A minibinder against Staphylococcus DNA polymerase III PolC

The target is a sequence from the PolC-type DNA polymerase III of Staphylococcus, possibly a single domain of the enzyme. Every structure and binding outcome described here is computed, and none has been measured.

Target sequence: MIQDAFVALDFETANGKRTSICSVGMVKVIDSQITETFHTLVNPQDYFSQQNIKIHGIQPEDVENAPTFDYVFPYMMQFIADLPVVAHNAALI

Starting design, 75 residues: QLRIANAAVVFAPDGWYELFVPPPAADDDDDDEDARRYVGQTVELKNKRTGRWERFRIEDADRIGGIYLFLIRKL

Predicted structure:
């Protein structure tokens, strides 16, 4: 029997730019059960605003030695594979 | 016109879609002249739930290294 499966995705950003990703979290759900997780910090190569730090607690020194998004992206795609991706309060495509 | 069957799509809080696209060809987008040249173009994404292609307009575009980030809106 084929099971319903999807990946839930959540980013944190260092500042107001959409490109300033500093954290990637993903959860793979199959038949309403979490089966795999993926978490990594990301070096955004950009500044951190105090407002964003207050929200998520990630500081510049936490990501100083973290991989950049270019390095992380292929591993994200491998984790997602061909599954639909759901984000916070989002409809799937 | 772009047609993408396999992409990571994330909804923004305001009901827009964010699309992450791997680079199609390592070309000479030499200096970031840039991702914004795609703004205004139509992209089609396959809705995995229905199997149907749906049309979106690219409303904003950025790059994170070699990865394109598009803000898209359904037409």
């Amino acid at each position: 029997m084929i099971q319903d499966a999807f990946v839930a995705l959540d980013f944190e950003t260092a500042n107001g730019k959409r490109t300033s990703i500093c954290s990637v979290g993903m959860v793979k759900v199959i038949d309403s059960q979490i089966t795999e997780t993926f978490h990594t910090l990301v070096n955004p190569q950009d500044y951190f605003s105090q407002q964003n730090i207050k929200i998520h607690g990630i500081q510049p020194e936490d990501v100083e030695n973290a991989p950049t998004f270019d390095y992380v992206f292929p591993y994200m795609m491998q984790f997602i594979a061909d599954l639909p991706v759901v984000a916070h309060n989002a409809a799937l495509i | 016109q772009l047609r993408i069957a396999n992409a990571a799509v994330v909804f923004a809080p305001d009901g827009w879609y964010e699309l992450f696209v791997p680079p199609p060809a390592a070309d000479d987008d030499d200096d970031d002249e840039d991702a914004r040249r795609y703004v205004g173009q139509t992209v089609e994404l396959k809705n995995k739930r229905t199997g149907r292609w749906e049309r979106f307009r690219i409303e904003d575009a950025d790059r994170i290294g070699g990865i394109y980030l598009f803000l898209i809106r359904k037409l």

The starting design lays its strands against a largely hydrophobic surface. Binder F20 sits among target F11, I21, F69 and F73, and binder I67 shares the last two rings. Binder D60 and D62 form salt bridges with target R18, while the binder's first strand rests on target L9, A87, A91 and I93. Below, residues belong to the binder unless marked as the target's. Each mutant is made from the best design so far, the parent, and compared with it.

1. Once L69F is in the sequence, predicted affinity is lower. In the parent, L69 on the fifth strand lies against target R18 and T19, whereas the mutant cannot be placed reliably. A rigid ring may be too bulky beside this target loop, and leucine stays.

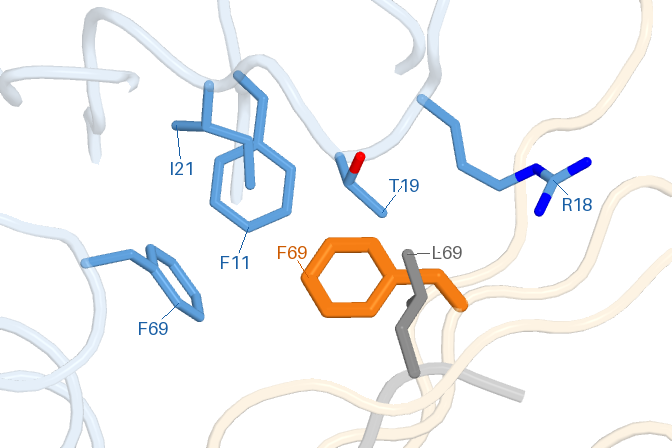
L69F near target R18, T19 and F69, with the old side chain in gray, the new one in orange and target residues in blue. Each close-up shows one of several predicted models, with close polar atoms joined by dashes; the text goes by what most predictions agree on, which may be fewer bonds.

2. For the mutant with F11E and E18L, we would expect binding to be far stronger than the parent's. F11 leaned on target A91; E11 lies against target V86 and hydrogen-bonds, backbone to backbone, with target V85 and A87, as paired strands do. On the second strand, position 18 leaves target R18 for target L92 and I93, natural partners for a leucine. A8 also gains target F73, and A12 gains target I93. The new seating probably explains the gain, though neither change is tested alone. Both are carried forward.

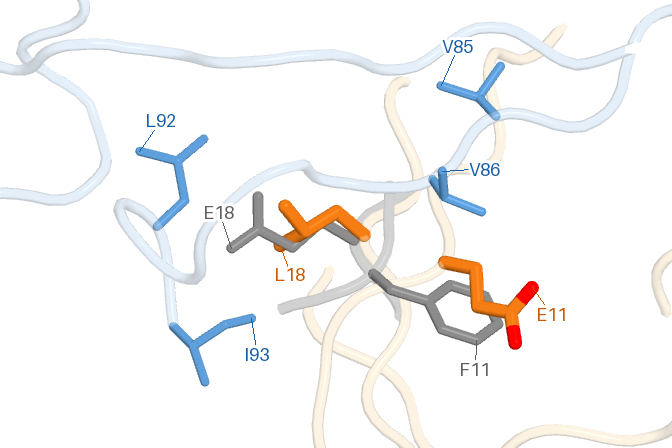
F11E and E18L with target V85, V86, L92 and I93, the old binder laid onto the new pose.

3. Modelled binding after D62E is far worse than that of the parent. D62, on the fourth strand, forms a salt bridge with target R18 and touches target T19. Glutamate keeps the charge and adds only a methylene, yet no dependable pose emerges. The contacts do not explain so large a loss, and the change is dropped.

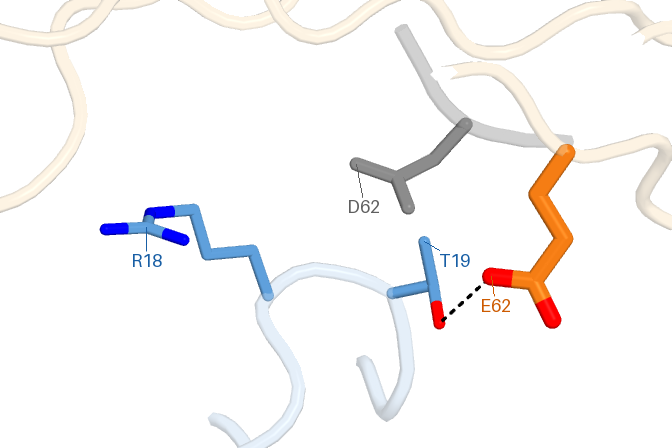
D62E beside target R18 and T19.

4. As for E11R with D62S, the binder is predicted to end up binding far worse. Arginine reverses the charge where the first strand pairs with target V85 and A87, and serine removes a charge that met target R18. The mutant's placement is uncertain, so either change could be responsible. The parent stands.

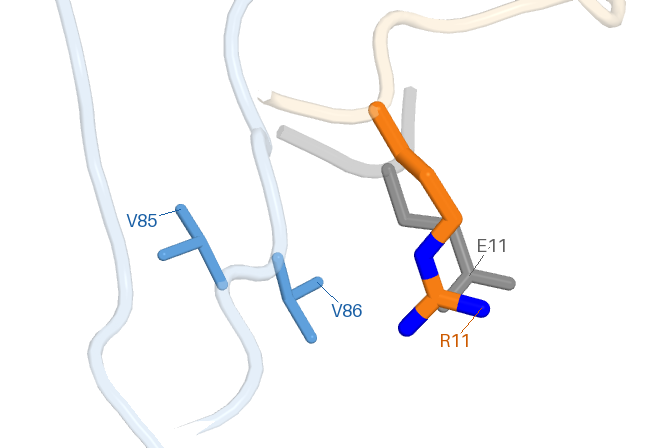
E11R beside target V85 and V86.

5. With I64L in the sequence, computed affinity is essentially unchanged. Both isomers, on the fourth strand, nestle against target T19, I21 and F69, suggesting that the site accepts either branching pattern. The parent keeps isoleucine.

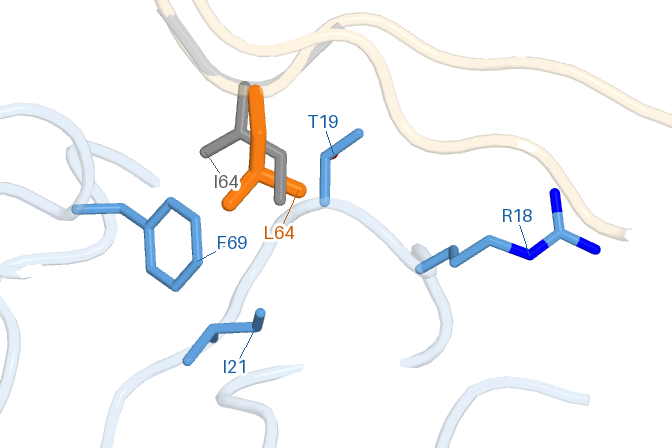
I64L among target R18, T19, I21 and F69.

6. The mutant with A7S and V10Q is expected to bind far more weakly than the parent. A7, in a loop, only grazes target M77, while V10 rests on target V85 and A87 along the paired strand. The mutant has no convincing pose. Burying a polar amide among nonpolar groups is a plausible cause, although V10Q is not tested alone. Neither change is kept.

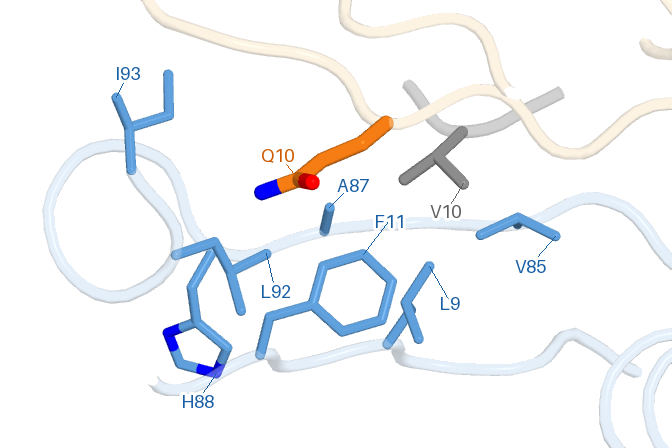
V10Q with surrounding target residues, including L9, V85, A87 and I93.

7. Predicted binding after V9A and R49L is far worse than the parent's. V9, on the first strand, has only a glancing contact with target V85, and loop residue R49 lies against target P84. No reliable complex is found. Alanine may weaken the strand, or leucine may be a poor substitute for the long, charged arginine. Both are discarded.

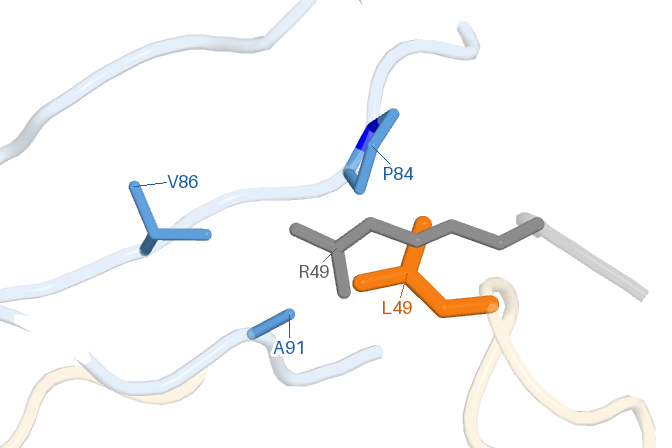
R49L near target P84, V86 and A91.

8. As for V9A with R63K, modelled binding ends up far worse. R63, on the fourth strand, merely brushes target T19, and lysine preserves its charge, yet the mutant cannot be positioned with confidence. Suspicion falls on V9A, shared with the previous mutant, perhaps because valine favors a strand more than alanine does. The parent is retained.

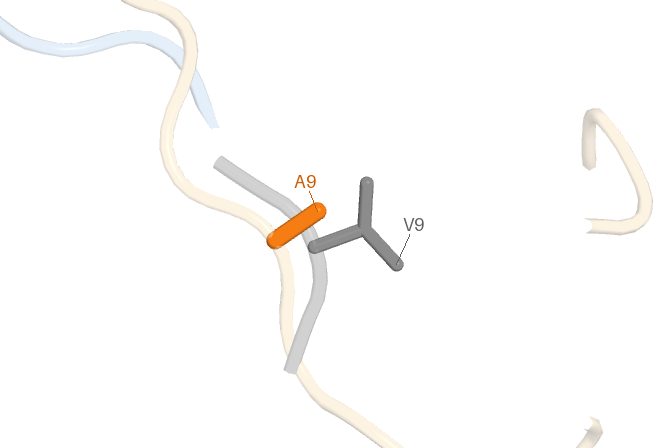
V9A, with the mutant laid onto the earlier design's pose and no target residue close enough to be drawn.

9. Once K48V and R49I are in the sequence, predicted affinity is far lower. The parent's loop sets K48 against target D82 and R49 against target P84, while the mutant lacks a trustworthy pose. Short, β-branched side chains may strain the loop, and they remove positive charge near an acidic residue. Neither is adopted.

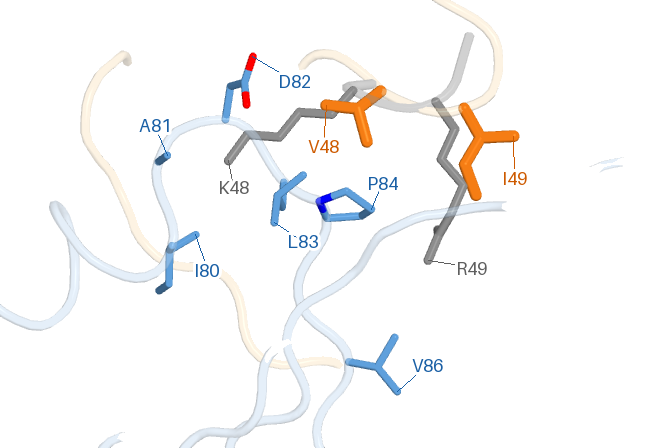
K48V and R49I near target D82, L83 and P84.

10. For the mutant with E11R and W16R, we would expect weaker binding than the parent's. R11 preserves the backbone bonds to target V85 and A87 and the contact with target V86. On the second strand, however, W16 covered target I93, which R16 hardly reaches. Lost hydrophobic contact is the likelier cause, though the added positive charge may also matter. The parent stays.

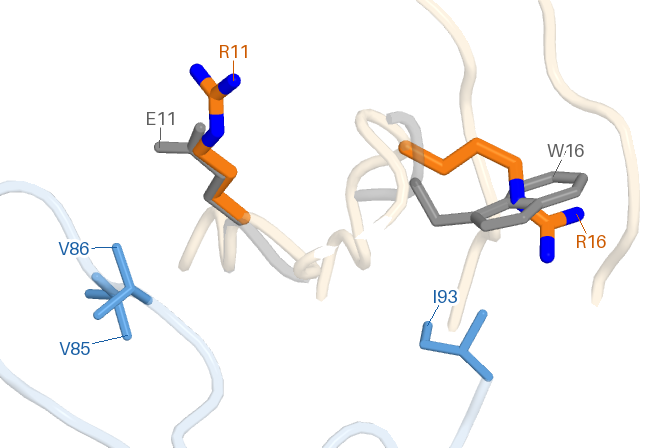
E11R and W16R with target V85, V86 and I93.

11. Computed binding after A8I and G66R is better than that of the parent. A8, on the first strand, reached only target F73; isoleucine extends across F73, M76, M77 and I80 on the target helix. Loop residue R66 keeps the backbone hydrogen bond that glycine made to target D70. Fuller coverage of the nonpolar helix face probably accounts for the gain, but the two changes are not separated. Both pass into the new parent.

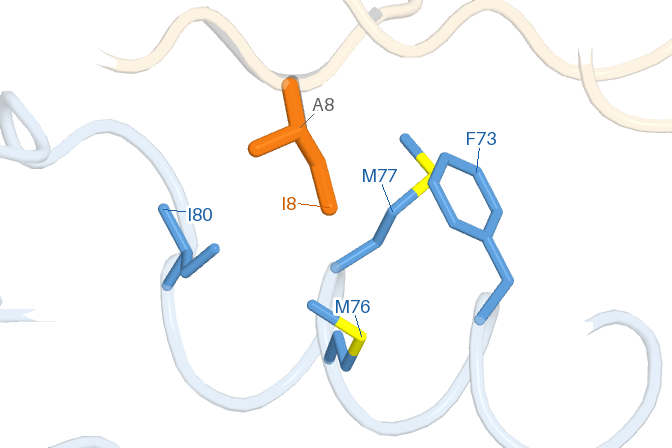
A8I beside target F73, M76, M77 and I80.

12. As for K46Y with I67F, the binder is predicted to bind worse. Position 46, on the third strand, has no lasting target contact in either form. On the fifth strand, F67 keeps target F69 and F73 and adds target D70, but P22 loses target F73, V10 loses target V86 and K48 loses target D82. The larger ring may nudge the binder out of place, despite some contacts gained nearby. Both changes are dropped.

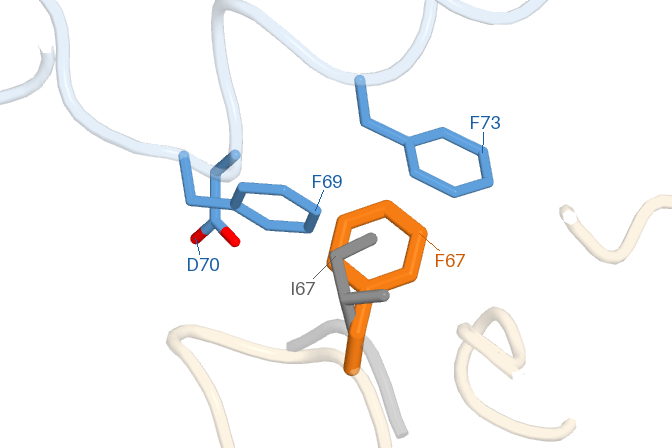
I67F beside target F69, D70 and F73.

13. Once R3D is in the sequence, predicted affinity is higher. Neither residue at this loop position holds a contact with the target, though nearby N6 now settles on target M77. The effect is presumably indirect, through overall charge or the conformation of the N-terminal segment. R3D is carried forward.

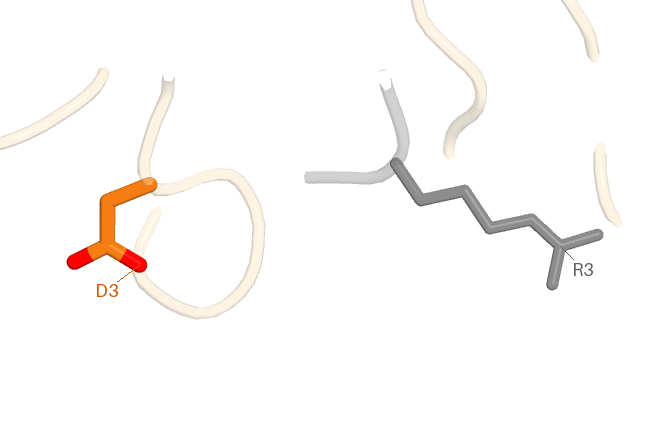
R3D, with the old binder laid onto the new pose and no target residue close enough to be drawn.

14. For the mutant with T42I and D62E, expected binding is far weaker than the parent's. Position 42, on the third strand, makes no steady contact before or after, and E62 retains the salt bridge to target R18. Farther away, E11 slips off target V86, and A12 and W16 lose target I93, as new contacts form with target A90, A91 and L92. This edge of the interface appears to shift, for reasons the local contacts leave unclear. The parent stands.

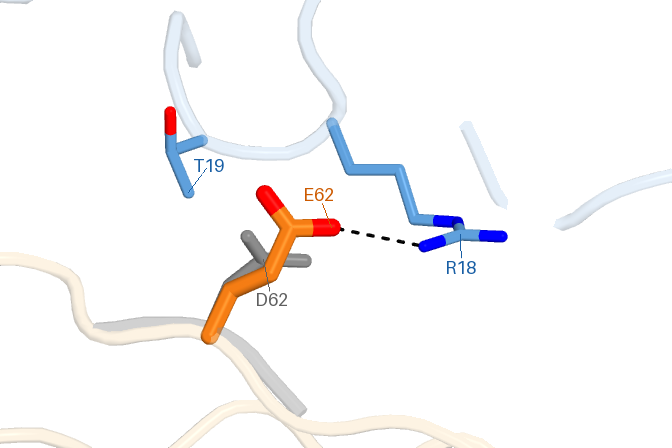
D62E with target R18 and T19.

15. Modelled binding after E11V and I67L is on par with that of the parent. V11 makes the same backbone bonds to target V85 and A87, so the pairing seems not to need glutamate. L67 meets target F69, D70 and F73 just as isoleucine does in the parent. Neither change is taken up.

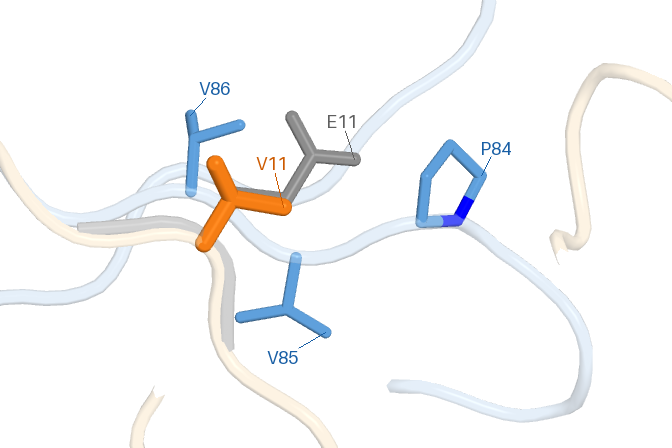
E11V beside target P84, V85 and V86.

16. As for V9F with I64L, predicted binding ends up far worse. F9, like valine, only skims target V85, and L64 keeps target T19 and F69 but loses target I21. Again E11 parts from target V86, and A12 and W16 from target I93. Since I64L alone was neutral in an earlier parent, the bulky ring on the first strand is the more probable cause. Both changes are discarded.

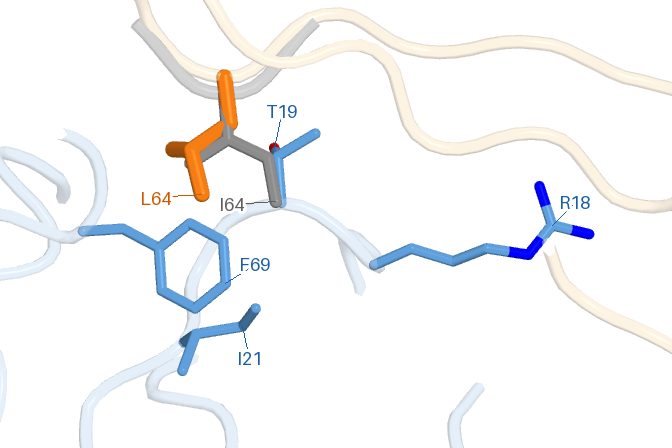
I64L near target R18, T19, I21 and F69.

17. With A7S and D62E in the sequence, computed affinity is about the same. Position 7 has no persistent contact, E62 reproduces aspartate's contacts with target R18 and T19, and L71 gains target R18. Glutamate can therefore be accommodated, and its poor showing in mutants 3 and 14 apparently depends on the surrounding sequence. The tolerance of serine also points toward V10Q as the problem in mutant 6. The parent is unchanged.

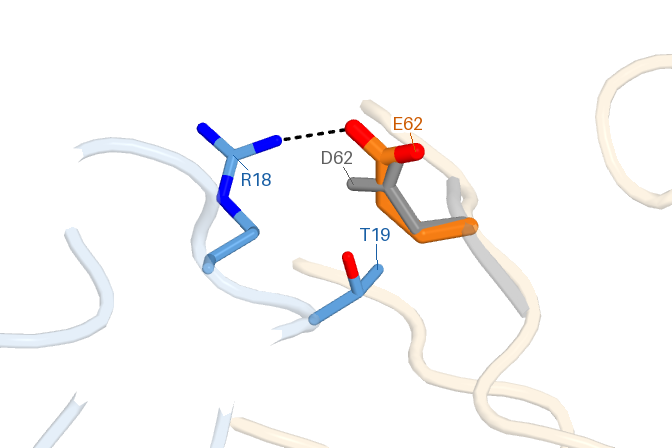
D62E next to target R18 and T19.

18. For I64L in the present parent, we would expect no real difference in binding. Leucine again takes over the contacts with target T19, I21 and F69, which strengthens the case against V9F in mutant 16. Isoleucine remains.

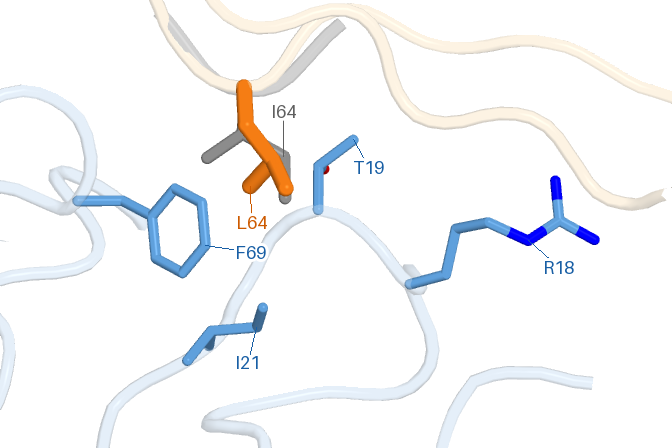
I64L with target R18, T19, I21 and F69.

The best design is mutant 13, which carries R3D, A8I, F11E, E18L and G66R. Its interface is modelled with confidence, and it is predicted to bind far better than the starting design.

Final sequence: QLDIANAIVVEAPDGWYLLFVPPPAADDDDDDEDARRYVGQTVELKNKRTGRWERFRIEDADRIGRIYLFLIRKL

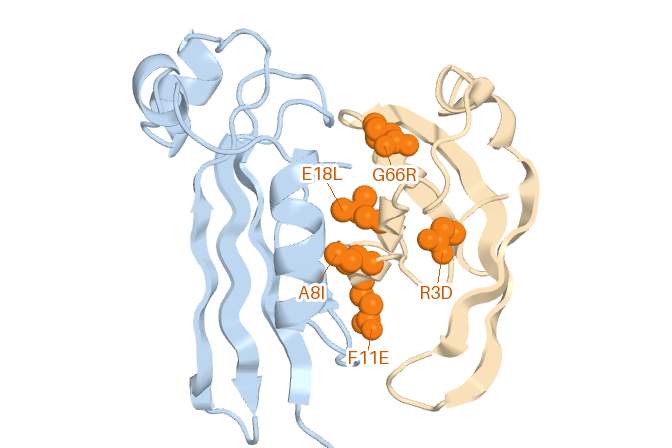
The whole final complex, with the target in pale blue, the binder in pale orange and side chains that differ from the start as orange spheres.

The predictions favor a binder whose first strand pairs with target V85 and A87 through the backbone of position 11, where glutamate and valine both serve. Around this pairing they favor nonpolar side chains: I8 on the target helix, V10 on the target strand, W16 and L18 over target I93 and L92, and F20, never varied, among the target's phenylalanines. Isoleucine or leucine suits positions 64 and 67. Acidic residues at 60 and 62 meet target R18, with aspartate the safer choice at 62, and the long, basic K48 and R49 lie along target D82 and P84. Away from the interface, aspartate is preferred to arginine at position 3.

The predictions disfavor phenylalanine at 69. On the less direct evidence of paired changes, they also argue against phenylalanine at 67, alanine or phenylalanine in place of V9, polar replacements for V10 or W16, and β-branched residues at 48 and 49.